# Mutating a minibinder against glutathione-S-transferase

The target is a glutathione-S-transferase from Hyphomicrobiales.

Target sequence: MSSLYHNPMSSSSRFIRLILHEYDFKPNMIEEFPWEKRRNFLEINPAGTLPVYVDDDNNIFCGSTVISEYINETQIDIKNNKNFLPSNSLQKAEIRRLVEWFLQKMEQDVTYPLLNERVYKLQMKVEQGGGSPDSTILRIARNNMQQHIKYMTWLIKSRSWIAGNHISYADFAAAASISTLDYIAEINWDSISVIKEWYQSIKSRPSFRPLLSERIRGLLPVSHYANLDF

Starting binder sequence: SKQLEQALDIIRARVPGAEKYEPLFEEIAKLIDNDDDELTDEEEDEVAEKLGSAPGSSGNDLVAAFFDALIEISNNS

Folding the sequences together gives this model.
Amino acid sequence: MSSLYHNPMSSSSRFIRLILHEYDFKPNMIEEFPWEKRRNFLEINPAGTLPVYVDDDNNIFCGSTVISEYINETQIDIKNNKNFLPSNSLQKAEIRRLVEWFLQKMEQDVTYPLLNERVYKLQMKVEQGGGSPDSTILRIARNNMQQHIKYMTWLIKSRSWIAGNHISYADFAAAASISTLDYIAEINWDSISVIKEWYQSIKSRPSFRPLLSERIRGLLPVSHYANLDF
Amino acid sequence: SKQLEQALDIIRARVPGAEKYEPLFEEIAKLIDNDDDELTDEEEDEVAEKLGSAPGSSGNDLVAAFFDALIEISNNS
């Protein structure tokens, strides 16, 4: 039986969950909190980072890039019509650039600061780094988000999908990030109709349903979070 | 605008081979020739469209560098 170590509010974890669901994989989901530094988890991944995938043969894959690339290389014969990282070298390079952009650049500028201050720190003990949100960090992250939203708008207007004419890993990476921010009500959908239409199309996919139904203990989502016609 | 000049300078410093796009940068500077400190949203879109017109994958890199430059300028102001 395969397993996925994840955190429900981790963008890179959600990215892999979407990809696994798109290929009809149903691993045993193991919720992990990296600040707890559980010995059993560190034995699997000494870096203590998420996500971590363990396949049916007990091969261990650490990190969203490693997992997503492995799934793409091994799934062609299993799922017809699902090719989210096509073989054309220039298309593949642009998809990889944008996956990295959303899961590293936007993560650093926007997503992690907001989630750490508003979600993770409330789940941590003081000695683990817990405490109340830092208003300066929140303000800077929200300011950075405005430029990332403008870049996303340009990408979608110029291409239809984040990386080109077809849905790809770049769209799932962007949507994974957006979904965590939407959960905590950081997205003002009224002013970003281009992104809203794009997100609605991804949100309506069956692969997205587990993310929409999941609830974080002690943290209710924004009221429209699971609404497809919001 | 001052923000446009700063952003183009950041692009010149960060993007390998940016010097071959200097005619494009000059064209953009002429199109947005005003004394304002900041770009409007419409001006940002126009700059992004012009940078994105660069051939091949270079347009992708130039547009990404532009929005990253705007973040840096905003954080330092």
């Amino acid at each position: 039986m395969s397993s996925l170590y994840h955190n429900p509010m981790s963008s890179s974890s959600r990215f892999i969950r979407l990809i696994l669901h798109e290929y009809d994989f149903k691993p045993n989901m193991i919720e992990e909190f990296p600040w707890e530094k559980r010995r059993n988890f560190l034995e699997i991944n000494p870096a203590g980072t998420l996500p971590v995938y363990v396949d049916d043969d007990n091969n261990i894959f650490c990190g969203s890039t490693v997992i997503s690339e492995y799934i793409n290389e091994t799934q062609i014969d299993i799922k017809n019509n699902k090719n989210f990282l096509p073989s054309n070298s220039l298309q593949k390079a642009e998809i990889r650039r944008l996956v990295e952009w959303f899961l590293q650049k936007m993560e650093q500028d926007v997503t992690y600061p907001l989630l750490n201050e508003r979600v993770y720190k409330l789940q941590m003990k003081v000695e683990q780094g817990g405490g109340s949100p830092d208003s300066t960090i929140l303000r800077i992250a929200r300011n950075n988000m405005q430029q990332h939203i403008k870049y996303m708008t340009w990408l979608i207007k110029s291409r239809s999908w984040i990386a080109g004419n077809h849905i790809s890993y770049a769209d799932f990476a962007a949507a994974a990030s957006i979904s965590t921010l939407d959960y905590i009500a950081e997205i003002n959908w009224d002013s970003i109709s281009v992104i809203k239409e794009w997100y609605q199309s991804i949100k309506s996919r069956p692969s997205f349903r587990p993310l929409l139904s999941e609830r974080i203990r002690g943290l209710l989502p924004v009221s429209h979070y699971a609404n497809l016609d919001f | 605008s001052k923000q446009l000049e700063q952003a183009l300078d950041i692009i010149r410093a960060r993007v390998p081979g940016a010097e071959k796009y200097e005619p494009l940068f000059e064209e953009i500077a002429k199109l947005i020739d005003n004394d304002d400190d900041e770009l409007t949203d419409e001006e940002e879109d126009e700059v992004a469209e012009k940078l994105g017109s660069a051939p091949g994958s270079s347009g992708n890199d130039l547009v990404a560098a532009f929005f990253d430059a705007l973040i840096e300028i905003s954080n330092n102001s």

All structures and binding effects described here are computed predictions, and none has been measured.

1. What happens when the binder's fourth helix takes two mutations, isoleucine 71 to leucine and asparagine 75 to leucine? The pair is predicted to diminish binding sharply relative to the parent, the best design so far, which here is the starting sequence. In the parent, Ile71 rests against the target's Asn144, Gln147 and His148, while Asn75 hydrogen-bonds to Asn144. A leucine side chain cannot make that bond, but the variant has no reliably modelled position on the target, so the cause is uncertain.

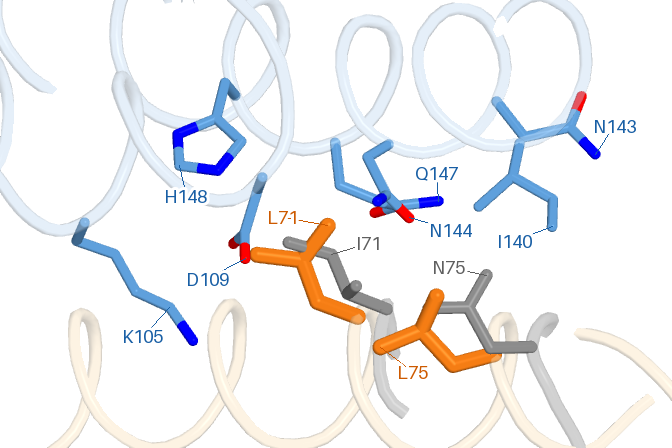
Isoleucine 71 to leucine and asparagine 75 to leucine, with old side chains in gray, new ones in orange, and target residues including Asn144, Gln147 and His148 in blue. In every panel, a dashed line is a polar contact in that particular model; the discussion ignores those that don't recur across predictions.

2. How does the same helix respond to changing aspartate 61 to glutamate and alanine 64 to isoleucine? The calculation strongly disfavors this variant. The parent's Asp61 only grazes the target's Arg97, whereas Ala64 nestles against the target's Trp101 and Tyr151. A branched side chain may be too bulky beside those rings, though there is no trustworthy model of the new complex to check.

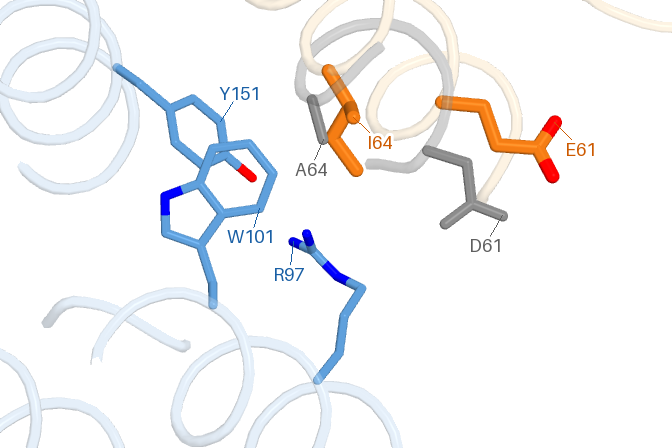
Aspartate 61 to glutamate and alanine 64 to isoleucine, beside the target's Arg97, Trp101 and Tyr151.

3. What about asparagine 60 to aspartate together with isoleucine 71 to asparagine? These mutations are predicted to diminish binding greatly. The binder's Asn60 hydrogen-bonds to the target's Glu94 and Arg159, so aspartate would bring a negative charge close to another. At position 71, the shorter asparagine might lose touch with the target's Gln147 and His148. Both ideas are inferences from the parent, since the variant cannot be placed with confidence.

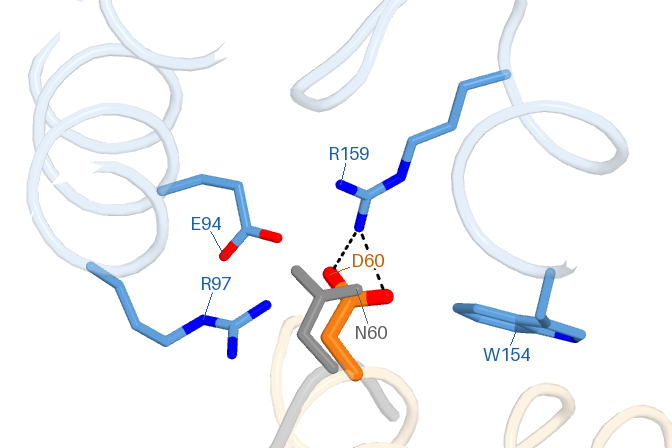
Asparagine 60 to aspartate, with the target's Glu94, Arg97, Trp154 and Arg159.

4. What comes of changing aspartate 68 to leucine and isoleucine 71 to proline? The variant is heavily disfavored by the calculation. Leucine cannot keep the salt bridge from the binder's Asp68 to the target's Lys105, although it also removes a like charge near the target's Asp109. Proline lacks the backbone hydrogen that a helix relies on and may distort the fourth helix. No dependable bound structure emerges to tell these effects apart.

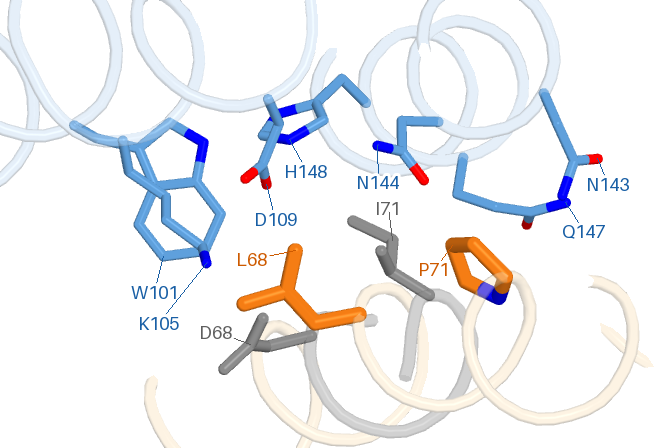
Aspartate 68 to leucine and isoleucine 71 to proline, near the target's Lys105, Asp109, Gln147 and His148.

5. How does the binder fare with valine 63 to phenylalanine and phenylalanine 67 to tryptophan? Together they are predicted to diminish binding by a wide margin, and the starting design remains the parent. Its Val63 lies against the target's Tyr151 and Trp154, and its Phe67 against the target's Lys150 and Tyr151. Enlarging two residues a helical turn apart could overcrowd this patch, but the modelled complex is too uncertain to show it.

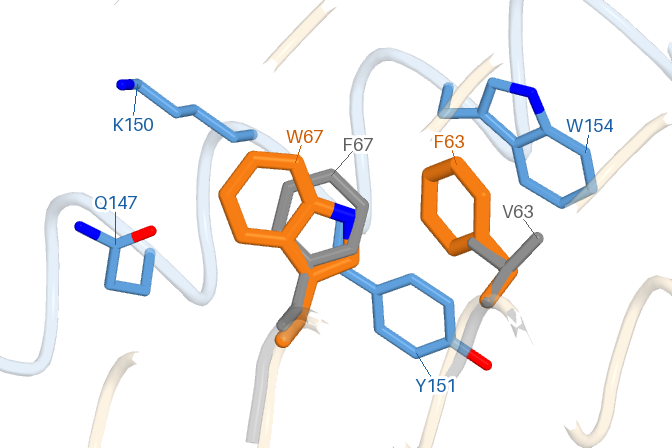
Valine 63 to phenylalanine and phenylalanine 67 to tryptophan, with the target's Lys150, Tyr151 and Trp154.

6. What is the effect of glutamate 44 to glutamine in the third helix, paired with aspartate 61 to isoleucine in the fourth? This variant is favored by the calculation and becomes the parent. The binder's Glu44 leans on the target's Lys150 and forms a salt bridge with it, while Gln44 only brushes Lys150 and nearby Gln147. Position 61 skims the target's Arg97 both before and after. These contacts do not explain the gain, and neither mutation can be credited alone.

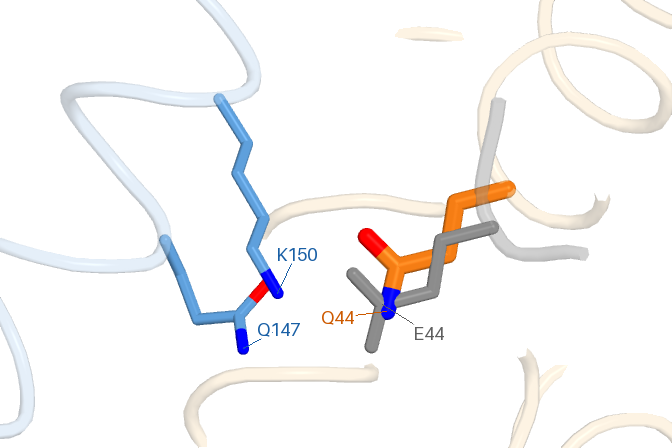
Glutamate 44 to glutamine, beside the target's Gln147 and Lys150.

7. Where do asparagine 60 to aspartate and asparagine 75 to histidine take this parent? They are predicted to diminish binding steeply. His75 keeps the hydrogen bond to the target's Asn144. Asp60 forms a salt bridge with the target's Arg159, but gives up the hydrogen bond to the target's Glu94 while staying pressed against it. Repulsion between the two acids is a plausible cause, although the histidine may contribute.

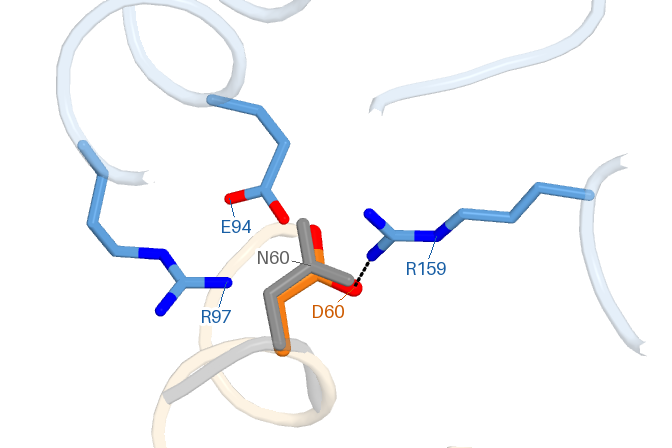
Asparagine 60 to aspartate, among the target's Glu94, Arg97 and Arg159.

8. What does phenylalanine 67 to isoleucine do on its own? The calculation strongly disfavors it. In the current parent, Phe67 spans the target's Lys150, Tyr151 and Trp154, whereas Ile67 meets Gln147 and Tyr151. The binder's Gln44 and Ala64 gain some packing, but its Asp45 loses a salt bridge to the target's Lys157 and its Ala48 comes away from Trp154. The broad aromatic ring seems to help seat the third helix as well as its own.

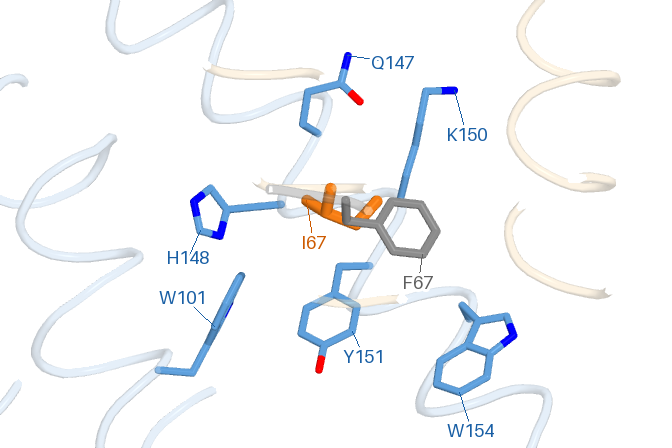
Phenylalanine 67 to isoleucine, with the target's Gln147, Lys150, Tyr151 and Trp154.

9. Does it matter if the third helix has glutamate 49 changed to aspartate? The mutation is predicted to boost binding, and it is carried forward. Glu49 makes only glancing contact with the target's Trp154, while Asp49 hydrogen-bonds to it. The charge is the same, so the likely advantage is geometric: the shorter side chain may place its carboxylate where the tryptophan's ring NH can reach it.

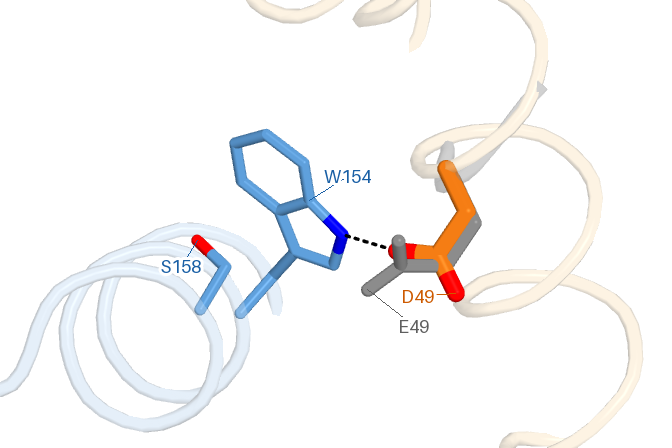
Glutamate 49 to aspartate, near the target's Trp154 and Ser158.

10. How does asparagine 60 to serine compare with the parent? It is disfavored by the calculation. Ser60 still hydrogen-bonds to the target's Arg159, but loses both the hydrogen bond and the packing with the target's Glu94. Asparagine's amide has a separate donor and acceptor, which suits an acid and a base side by side, and serine is probably too short to serve both.

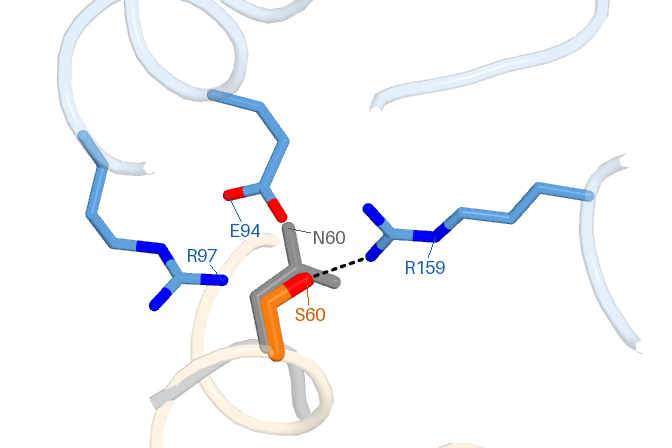
Asparagine 60 to serine, with the target's Glu94, Arg97 and Arg159.

11. And what of asparagine 60 to tryptophan? This mutation is predicted to diminish binding severely. The hydrogen bonds to the target's Glu94 and Arg159 disappear, and the new ring lies against the target's Trp154, Ser158 and Arg159. The whole binder shifts, bringing its Ile28 onto Trp154 and its Leu31 onto the target's Lys157. Those additions apparently cannot repay the losses, which include the salt bridges from the binder's Asp41 and Asp45 and the packing of its Ala48.

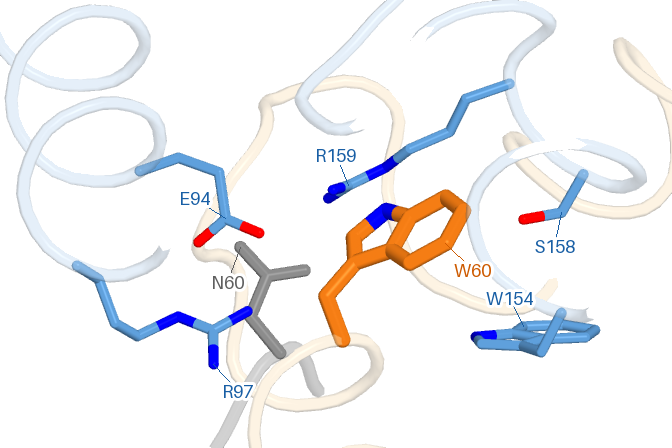
Asparagine 60 to tryptophan, alongside the target's Glu94, Trp154, Ser158 and Arg159.

12. What follows from changing isoleucine 71 to glutamate? Predicted binding is about the same, so the parent is kept. Like isoleucine, Glu71 sits against the target's Asn144 and Gln147. It also hydrogen-bonds to the target's His148, but presses its negative charge close to the target's Asp109. The new bond and the repulsion may roughly cancel, and the result suggests that this position need not be hydrophobic.

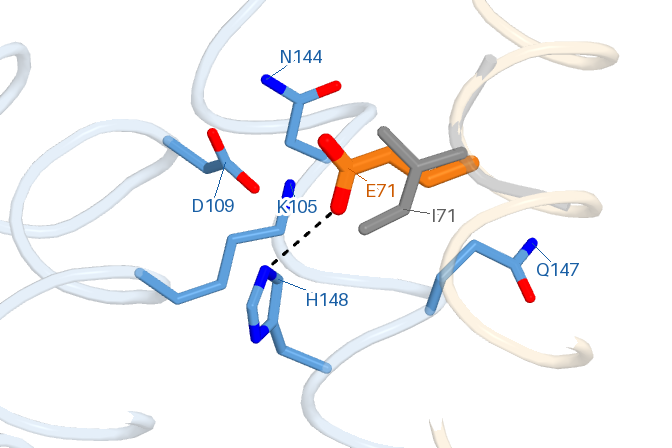
Isoleucine 71 to glutamate, with the target's Asp109, Asn144, Gln147 and His148.

13. How do serine 57 to threonine and serine 74 to glutamine, at opposite ends of the fourth helix, play out? The pair is predicted to boost binding, and both mutations join the parent. Ser57 has no lasting contact, and Thr57 just reaches the target's Leu90. Ser74 hydrogen-bonds to the target's Asn143, whereas the longer Gln74 lies along that residue, bonds to its backbone and also bonds to the target's Gln147. That extra reach could explain the gain, but neither mutation is tested alone.

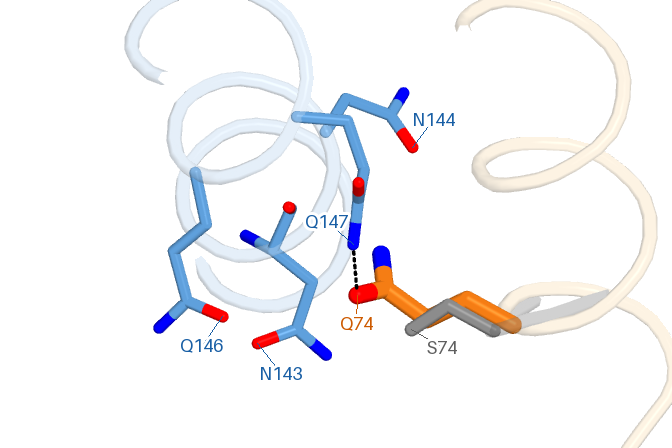
Serine 74 to glutamine, beside the target's Asn143, Asn144, Gln146 and Gln147.

14. What if the third helix takes alanine 48 to valine and aspartate 49 to isoleucine? The calculation disfavors the combination. Val48 rests on the target's Trp154 as alanine does, but Ile49 loses the hydrogen bond to that residue and finds no steady partner. Elsewhere, the binder's Gln44 gains a hydrogen bond to the target's Lys150, while its Asp45 loses the salt bridge to the target's Lys157 and its Phe67 parts from Trp154. Either mutation could be responsible.

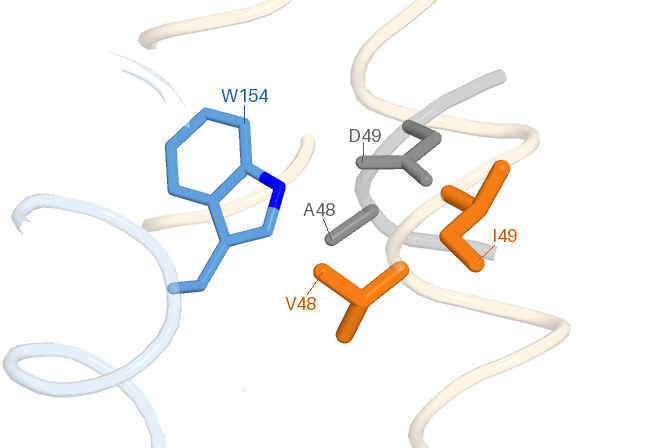
Alanine 48 to valine and aspartate 49 to isoleucine, next to the target's Trp154.

15. What does aspartate 49 to isoleucine do by itself? It is predicted to diminish binding. The hydrogen bond to the target's Trp154 gives way to a faint touch, which supports the idea that this position is useful as a hydrogen-bond acceptor. This mutation may therefore account for the previous result without much contribution from the valine.

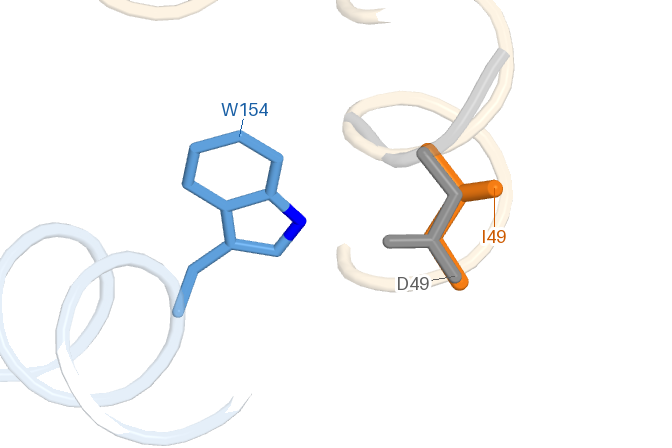
Aspartate 49 to isoleucine, beside the target's Trp154.

16. What is the outcome of alanine 48 to tryptophan with leucine 70 to tyrosine? The variant is strongly disfavored by the calculation. Ala48 contacts only the target's Trp154, while Trp48 spreads onto Lys150 and Tyr151 as well. Tyr70 hardly meets the target's Gln147, where Leu70 sits closely. The binder's Phe67 trades Trp154 for Gln147, its Ile71 leaves the target's His148, and its Asp68 is no longer near the target's Asp109. The large new ring may compete with Phe67 for space, though the tyrosine could share the blame.

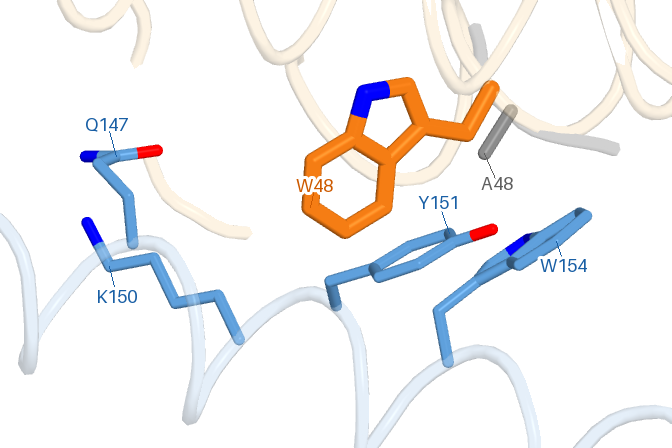
Alanine 48 to tryptophan, with the target's Gln147, Lys150, Tyr151 and Trp154.

The best design overall is variant 13, which the calculation strongly favors over the start. It carries glutamate 44 to glutamine, glutamate 49 to aspartate, serine 57 to threonine, aspartate 61 to isoleucine and serine 74 to glutamine, and its interface is modelled with confidence.

Final binder sequence: SKQLEQALDIIRARVPGAEKYEPLFEEIAKLIDNDDDELTDEEQDEVADKLGSAPGTSGNILVAAFFDALIEIQNNS

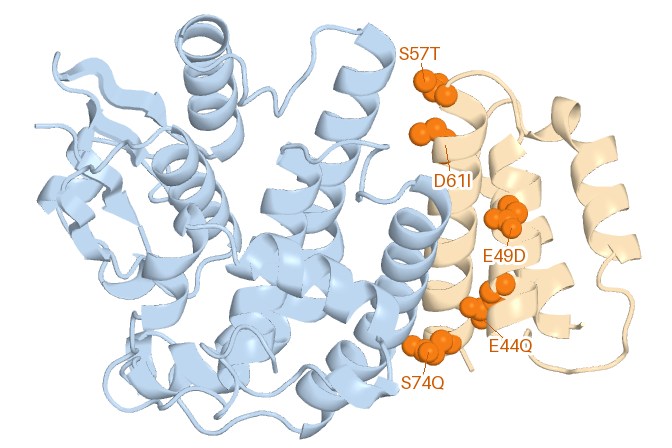
The whole final complex, with the target in pale blue, the binder in pale orange and the side chains that differ from the start as orange spheres.

So what does this target want from a binder? The predictions favor a closely fitted hydrophobic center over the target's Trp101, Tyr151 and Trp154, with phenylalanine at binder position 67 and small side chains at 48, 63 and 64. Beside it, the binder's Leu70 and Ile71 cover the target's Gln147, and position 71 also tolerates glutamate.

Around that center, the predictions favor polar side chains of matching length. The binder's Asn60 links the target's Glu94 and Arg159, its Asp49 accepts a hydrogen bond from the target's Trp154, and its Gln74 and Asn75 engage the target's Asn143, Asn144 and Gln147. Aspartates at binder positions 41, 45 and 68 pair with the target's Lys150, Lys157 and Lys105, respectively, while the salt bridge from position 44 appears dispensable.

The clearest things to avoid, each disfavored by the calculation as a single mutation, are isoleucine at 67 or 49 and serine or tryptophan at 60. Paired mutations add more tentative warnings against an acid at 60, proline within the fourth helix and extra bulk in the hydrophobic center.